Tuning a nanobody against a HEPN domain

The surface covered by this nanobody lay on a HEPN domain-containing protein from Thermoprotei. It was largely helical, with charged side chains beside aliphatic and aromatic ones, and its neighbouring loops were rich in tyrosine. All structures and binding effects here were computed rather than measured, and they may be mistaken.

Target sequence: MKRVEDWIKQAERDLEEARYAKSGGYYELACFLSQQCAEKAVKGLLQFQGIEKRGHSISHLLTNPPADILQCATFLDKQYTPSRYPDVYYEGAPYEYYTERDADECINCAIRILNWVKGQIK

Starting nanobody sequence: QVQLVESGGGVVQPGRSLRLSCAASGFTGIIIYMGWYRQAPGKQRELVARIYFFSGGTNYADSVKGRFTISRDNSKNTMYLQMNSLKPEDTAVYYCAANIFYPGRRISDYWGQGTQVTVSS

The predicted pose of the binder on its target:
Amino acid sequence: MKRVEDWIKQAERDLEEARYAKSGGYYELACFLSQQCAEKAVKGLLQFQGIEKRGHSISHLLTNPPADILQCATFLDKQYTPSRYPDVYYEGAPYEYYTERDADECINCAIRILNWVKGQIK
Amino acid sequence: QVQLVESGGGVVQPGRSLRLSCAASGFTGIIIYMGWYRQAPGKQRELVARIYFFSGGTNYADSVKGRFTISRDNSKNTMYLQMNSLKPEDTAVYYCAANIFYPGRRISDYWGQGTQVTVSS
Repeated sequence: MKRVEDWIKQAERDLEEARYAKSGGYYELACFLSQQCAEKAVKGLLQFQGIEKRGHSISHLLTNPPADILQCATFLDKQYTPSRYPDVYYEGAPYEYYTERDADECINCAIRILNWVKGQIK
Repeated sequence: QVQLVESGGGVVQPGRSLRLSCAASGFTGIIIYMGWYRQAPGKQRELVARIYFFSGGTNYADSVKGRFTISRDNSKNTMYLQMNSLKPEDTAVYYCAANIFYPGRRISDYWGQGTQVTVSS
């Protein structure tokens, strides 16, 4: 079982990778990594609270979060890749339409969720 | 065809060093990370070290921290594992792995053929 601090360290790793991907112009990848950061942060929170929940949906893992945290979680849920197979997944924007502003928004949401989680587990 | 080409394995005495390398080619996607996994006979394959190709961030198994160093060369799509202070328990087949992101949020894992590392007196 992964320790709370291991979850947070992995979340921080994903966020750092997202920032570098954005600086290289890989905005869709930055958003995916931002989702991964937030998911791992929330799983760390669940571990700290002794709650067993599974899945990749950040909004479904949280119970009654602040409204701004829920907004970020719902936004980042759309950035998760549901499959490794070639079929096109319609729920996300195509990679060629992701902008630097999209990546900034993804990264800011990940930062907000990560910081909120850290405040919850002091 | 994605190819992961490993090199650098061999037989060495305890306390000595080896350097593994793995070059990735034949793809149009973007490497998120590469890693070394190892499998000893009768054991499950385990992560040894992973490196993220943009940031250079790394993860190590506790059993190799301080002895092994992973690095990468983005211009060659190649990663390296410097293995110092080798112990008999490091004996295993070492596999190169790559996690590649394709447009449309498709992610695929690829594996090399493996290279044997044997540490024995």

Residues are numbered sequentially along each chain, without an antibody numbering scheme. At the start, Ile30 and Ile32 in the nanobody's first binding loop, CDR1, rested on target Tyr26 and Leu29. CDR2 ran along the target helix from Arg13 to Ala21, while CDR3 gathered around target Glu28 and Phe32. Each step was compared with the parent sequence, meaning the best design up to that point, and its mutations were carried forward only if it ranked higher.

Step 1 evaluated Pro103 to Phe in CDR3. This binder was predicted to bind more weakly than the parent sequence. The proline had rested against target Tyr95, whereas the variant could not be placed reliably on the target. Phenylalanine is bulkier and restrains the backbone less, but no modelled contact showed whether either difference mattered.

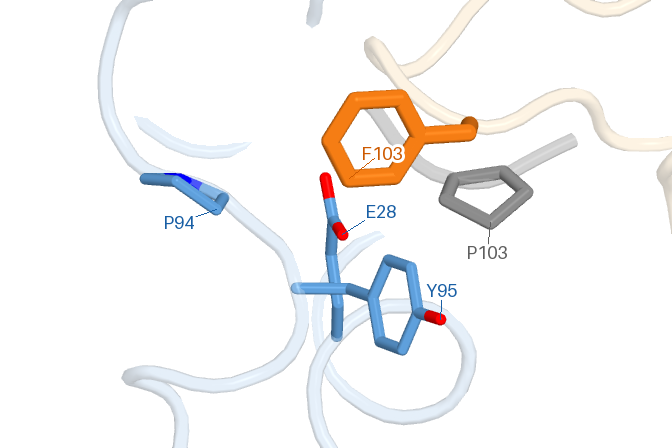
Pro103 to Phe, with the old side chain in gray, the new one in orange, and target Glu28, Pro94 and Tyr95 in blue. Each close-up shows one of several predicted models, with close polar atoms joined by dashes; the description keeps to bonds found in a majority of the models.

Step 2, Pro103 to Tyr, was worth a look because it left predicted binding about the same. Tyrosine lay against target Tyr95, as proline had. The position could therefore hold an aromatic ring, although the contacts did not explain why tyrosine fared better than phenylalanine. Proline stayed.

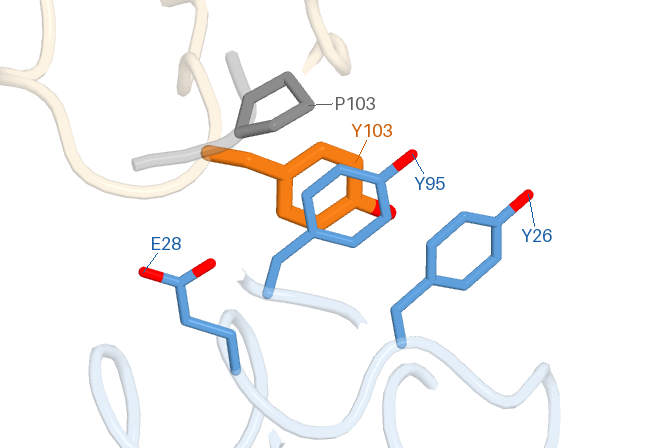
Pro103 to Tyr, with target Tyr26, Glu28 and Tyr95.

Step 3 combined Tyr52 to Lys with Ser55 to Thr in CDR2. Versus the parent sequence, this variant was expected to be the weaker binder. Tyr52 had leaned on target Arg13 and Glu17, while Ser55 had hydrogen-bonded to that glutamate and touched target Glu16 and Tyr20. No dependable arrangement emerged for the variant. A positive charge near the arginine or a branched side chain against the helix could each have been responsible.

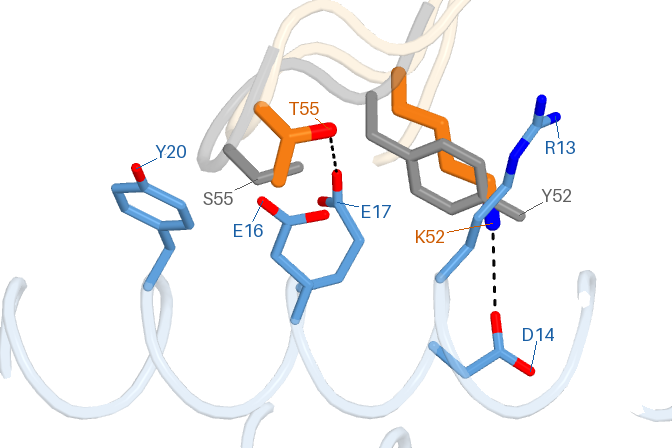
Tyr52 to Lys and Ser55 to Thr, with target Arg13, Glu16, Glu17 and Tyr20.

Step 4 evaluated Ile30 to Gly and Tyr33 to Thr in CDR1. The computed binding was weaker than that of the parent sequence. Ile30 had touched target Tyr26, Tyr33 had lacked a steady partner, and the variant's position was uncertain. Glycine removed a hydrophobic side chain, but the tyrosine might also have supported the nanobody's own structure.

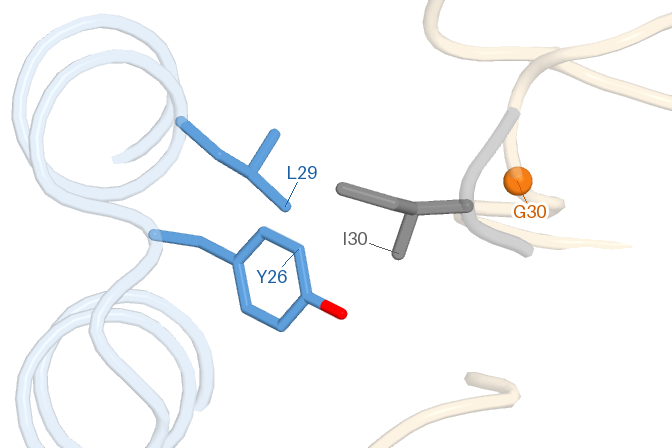
Ile30 to Gly, with target Tyr26 and Leu29.

Step 5, Phe54 to Pro in CDR2 with Phe101 to Trp in CDR3, merited attention because it impaired predicted binding. Phe54 had contacted target Glu17, Tyr20, Ala21, Tyr26 and Leu29, with a backbone hydrogen bond to the glutamate. Phe101 had covered target Glu28, Leu29 and Phe32. The variant found no convincing fit, perhaps because proline distorted one loop or tryptophan crowded the other.

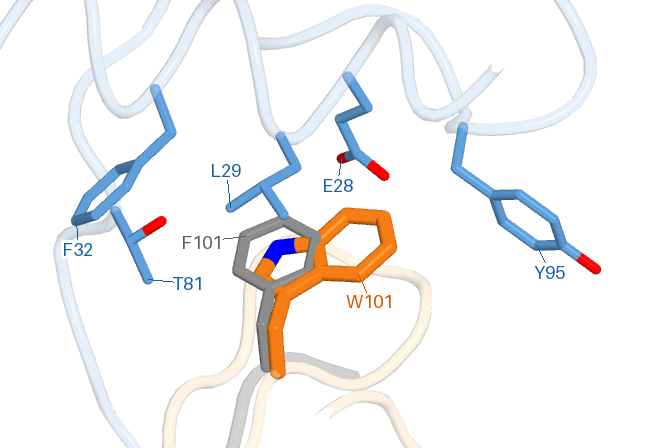
Phe101 to Trp, laid onto the earlier design's pose, with target Glu28, Leu29 and Phe32.

Step 6 changed Tyr52 to Arg alone. Versus the parent sequence, it was predicted to be the weaker binder. The ring's packing against target Arg13 and Glu17 gave way to a poorly defined complex. Both variants with a positive charge here had now lost ground, suggesting that the target arginine suited an aromatic neighbour better than a cation, despite the nearby glutamate.

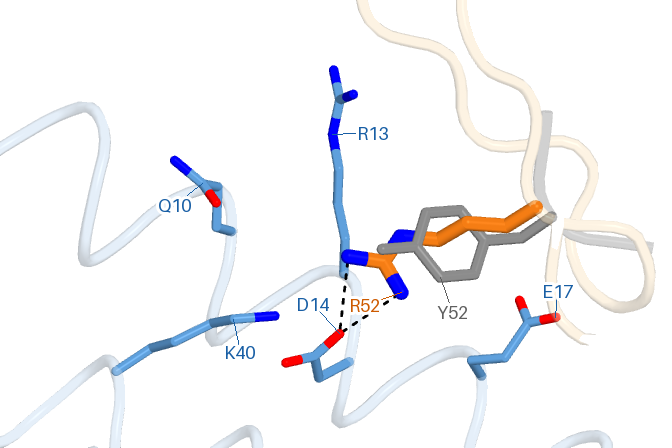
Tyr52 to Arg, with target Arg13, Asp14 and Glu17.

Step 7 evaluated Phe54 to Leu. This binder was predicted to bind more strongly and became the parent sequence. Of the ring's broad contacts, leucine kept only target Ala21 in this model, while nanobody Ile30 gained contact with target Leu29. A smaller hydrophobic side chain may have let the neighbouring loops settle more comfortably, even though it touched less of the target itself.

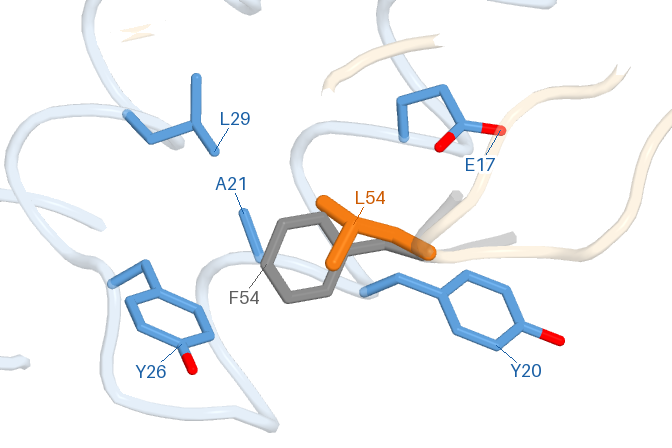
Phe54 to Leu, with target Glu17, Tyr20, Ala21, Tyr26 and Leu29.

Step 8, Ser55 to Leu in CDR2 with Arg105 to Tyr in CDR3, was instructive because it greatly impaired predicted binding. In the parent sequence, Ser55 had hydrogen-bonded to target Arg13 and Glu17. Arg105 had formed a salt bridge with target Glu28 and a hydrogen bond to the backbone of target Lys78. The variant had no trustworthy placement. Leucine's side chain cannot make serine's hydrogen bonds, a plausible cause that this pairing could not isolate.

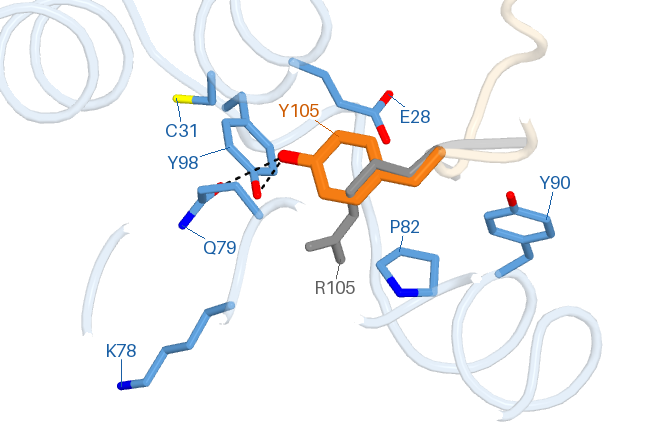
Arg105 to Tyr, with target Glu28, Lys78 and Gln79.

Step 9 changed Leu54 to Ser. Versus the parent sequence, this variant was expected to be a far weaker binder. Leucine had sat against target Ala21, and with serine the complex was unresolved. Shrinking the side chain further was apparently unhelpful once its hydrophobic surface was gone.

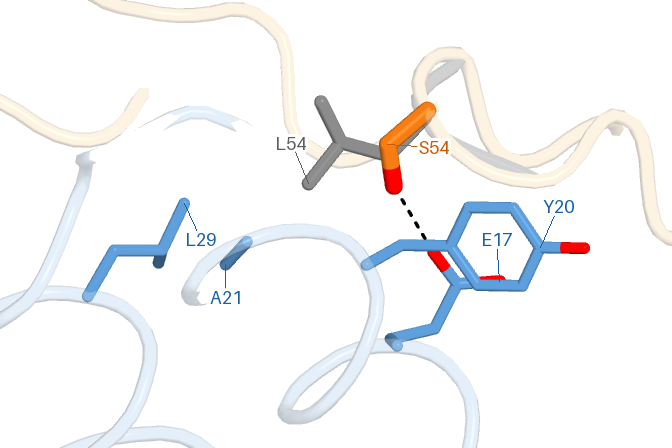
Leu54 to Ser, with target Glu17, Tyr20, Ala21 and Leu29.

Step 10 evaluated Gly57 to Trp in CDR2. This binder was predicted to bind far more weakly than the parent sequence. Glycine had only grazed target Arg13, and the variant took up no clear position. The large, rigid indole may have been hard to accommodate beside the helix, so sparse contact did not necessarily mean ample room.

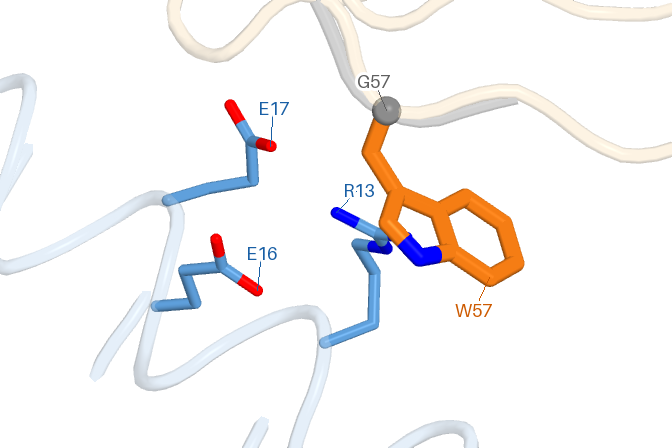
Gly57 to Trp, laid onto the earlier design's pose, with target Arg13, Glu16 and Glu17.

Step 11, Gly57 to Gln in CDR2 with Gly104 to Lys in CDR3, deserved a look because it scarcely moved predicted binding. Gln57 touched target Arg13 and Glu16 and hydrogen-bonded to the arginine's backbone. Lys104 kept glycine's backbone hydrogen bond to target Glu28 and reached target Tyr89 and Tyr95, while nanobody Asn59 met target Arg13. The cost of ordering and desolvating long polar side chains may have offset these additions. Neither mutation was kept.

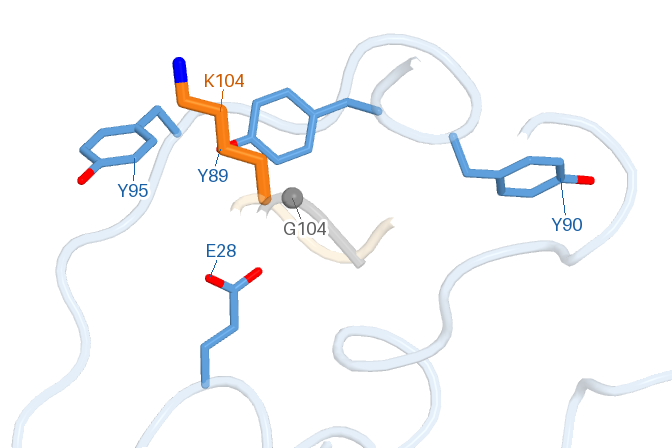
Gly104 to Lys, with target Glu28, Tyr89, Tyr90 and Tyr95.

Step 12 combined Arg105 to Gly with Arg106 to Gly in CDR3. Versus the parent sequence, this was the stronger binder in the prediction, and both mutations were carried forward. The arginines gave up salt bridges to target Glu28 and Glu91, respectively, and the glycines merely brushed the target loop around Pro82. The nanobody shifted, and its Tyr102 and Tyr110 gained hydrogen bonds to target Asp87. A slimmer, more flexible loop may have been worth more than the salt bridges, although neither glycine could be credited alone.

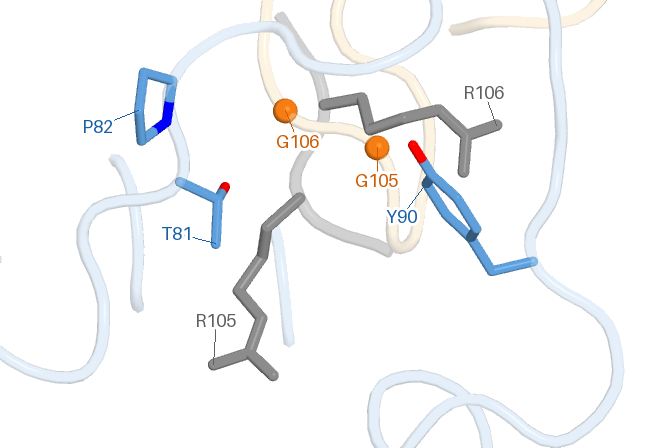
Arg105 to Gly and Arg106 to Gly, with the old binder laid onto the new pose beside target Thr81, Pro82 and Tyr90.

Step 13 evaluated Ile30 to Arg in CDR1 with Tyr102 to Leu in CDR3. The computed binding was far weaker than that of the parent sequence. Ile30 had nestled against target Tyr26 and Leu29, and Tyr102 had hydrogen-bonded to target Asp87. The variant could not be positioned with confidence. It brought a charge to a hydrophobic patch and removed a phenolic ring, and either change could have contributed.

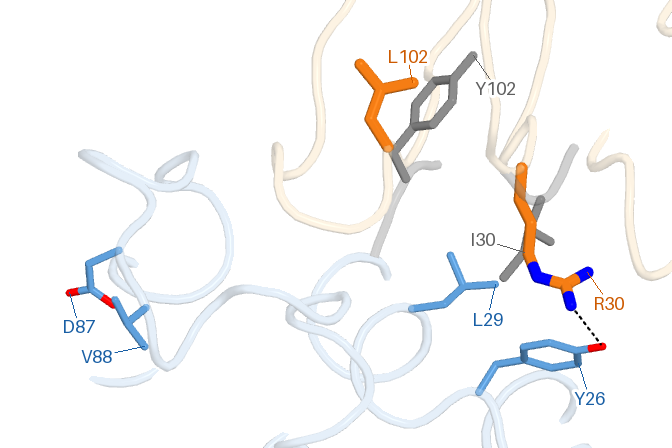
Ile30 to Arg and Tyr102 to Leu, with target Tyr26, Leu29, Asp87 and Val88.

Step 14, Ile107 to Thr in CDR3, was worth examining because it improved predicted binding, and it entered the parent sequence. Threonine lay against target Phe32 just as isoleucine had, while nanobody Tyr102 and Tyr110 lost their hydrogen bonds to target Asp87. The contacts offered no direct explanation, though less bulk beside the phenylalanine may have eased the fit.

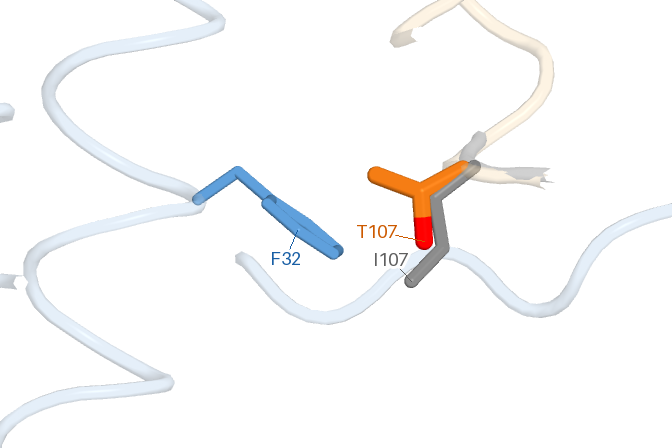
Ile107 to Thr, with target Phe32.

Step 15 changed Ser55 to Asp. Versus the parent sequence, this variant was predicted to be much the weaker binder. Serine had hydrogen-bonded to target Glu17, whereas aspartate set a negative charge close to it. Contact with target Tyr20 persisted, a salt bridge formed with target Arg13, and the hydrogen bonds to target Asp87 returned. Repulsion between the two carboxylates probably outweighed those gains.

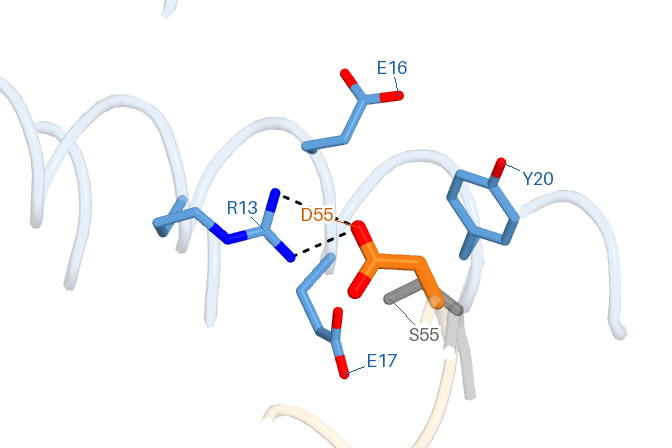
Ser55 to Asp, with target Arg13, Glu16, Glu17 and Tyr20.

Step 16 evaluated Phe101 to Pro. This binder was expected to bind far more weakly than the parent sequence. The phenyl ring had spanned target Glu28, Leu29 and Phe32, and without it no reliable complex emerged. Proline presumably could not cover that surface, and it may also have bent CDR3 unfavorably.

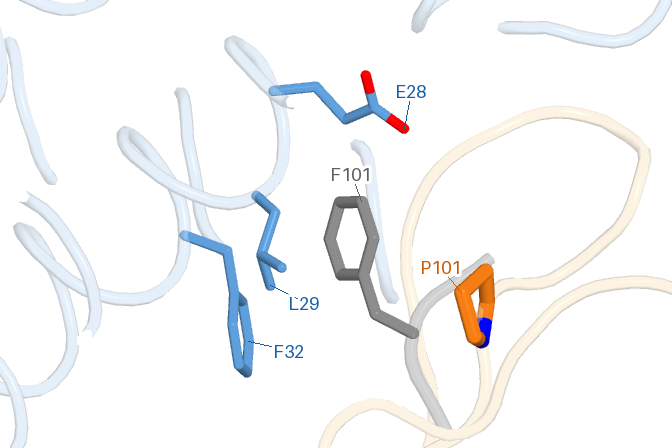
Phe101 to Pro, with target Glu28, Leu29 and Phe32.

Step 17, Thr107 to Ala, merited a look because it improved predicted binding, and the variant became the parent sequence. Alanine still touched target Phe32, which nanobody Ile32 now reached as well. The progression from isoleucine through threonine to alanine suggested that a smaller residue here let the target ring approach the rest of the nanobody.

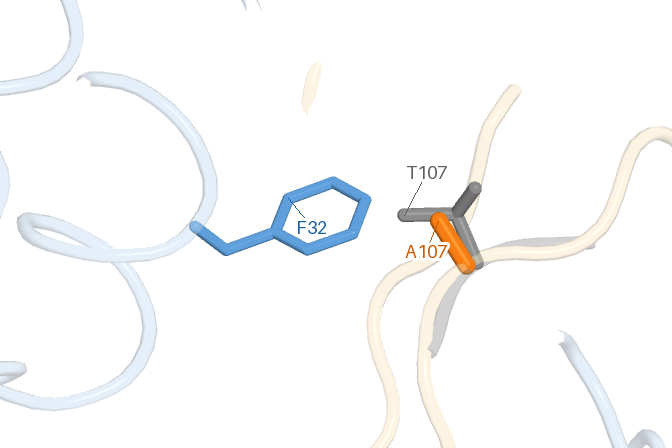
Thr107 to Ala, with target Phe32.

Step 18 combined Leu54 to Ile in CDR2 with Gly105 to Met in CDR3. Versus the parent sequence, this variant was modelled as the weaker binder and was set aside. Leu54 by then contacted target Glu17, Tyr20 and Ala21, with a backbone hydrogen bond to the glutamate, and isoleucine preserved all of this. Where glycine had skimmed the surface, Met105 met target Tyr85, Tyr89 and Tyr90 and formed a hydrogen bond between its backbone and that of target Ser83. Nanobody Ser55 lost contact with target Glu16, but the contacts did not clearly account for the decline.

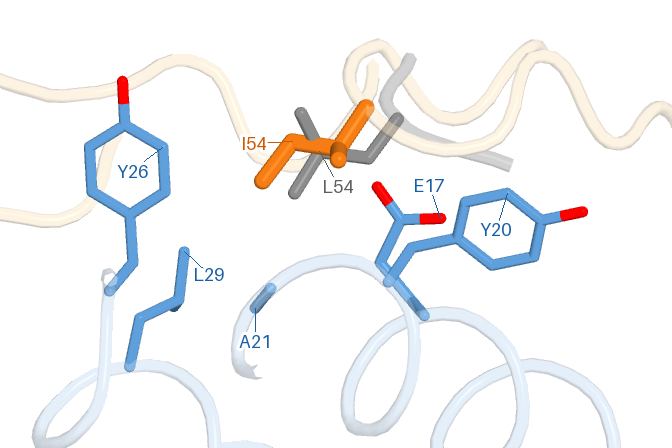
Leu54 to Ile, with target Glu17, Tyr20 and Ala21.

The best design overall came from step 17 and carried Phe54 to Leu, Arg105 to Gly, Arg106 to Gly and Ile107 to Ala. It was predicted to bind far more strongly than the starting nanobody, and its interface was modelled with confidence.

Final nanobody sequence: QVQLVESGGGVVQPGRSLRLSCAASGFTGIIIYMGWYRQAPGKQRELVARIYFLSGGTNYADSVKGRFTISRDNSKNTMYLQMNSLKPEDTAVYYCAANIFYPGGGASDYWGQGTQVTVSS

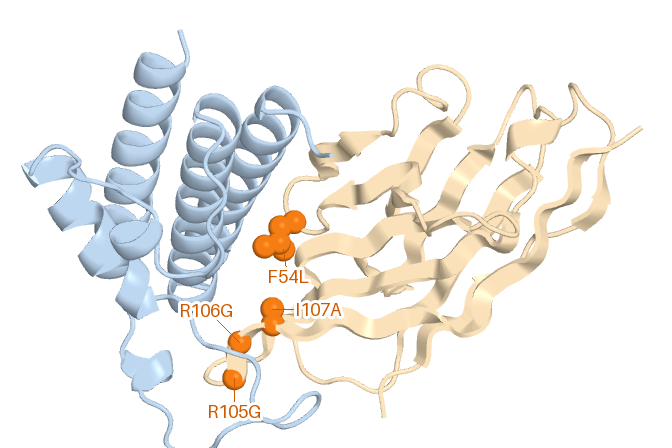
The whole final complex, with the target in pale blue, the nanobody in pale orange, and side chains that differ from the start as orange spheres.

Taken together, the predictions favored hydrophobic cover for target Tyr26, Leu29, Phe32 and Leu33, supplied by nanobody Ile30, Ile32 and Phe101. Along the target helix from Arg13 to Ala21, they favored a CDR2 with tyrosine at position 52, a medium-sized hydrophobic leucine at 54, and a small, neutral serine at 55 to hydrogen-bond with target Glu17. Backbone hydrogen bonds from nanobody Thr58 to target Arg13 and from nanobody Gly104 to target Glu28 completed the interface. In the later part of CDR3 the preference was for small residues, with paired glycines at 105 and 106 and alanine at 107 beside target Phe32.

The nanobody changes to avoid, according to the predictions, were a positive charge at 52, a small polar residue at 54, a negative charge at 55, tryptophan at 57, proline at 101 and phenylalanine at 103. Added contacts and salt bridges were poor guides by themselves, and the computed rankings favored keeping the hydrophobic anchors while trimming the bulk around them.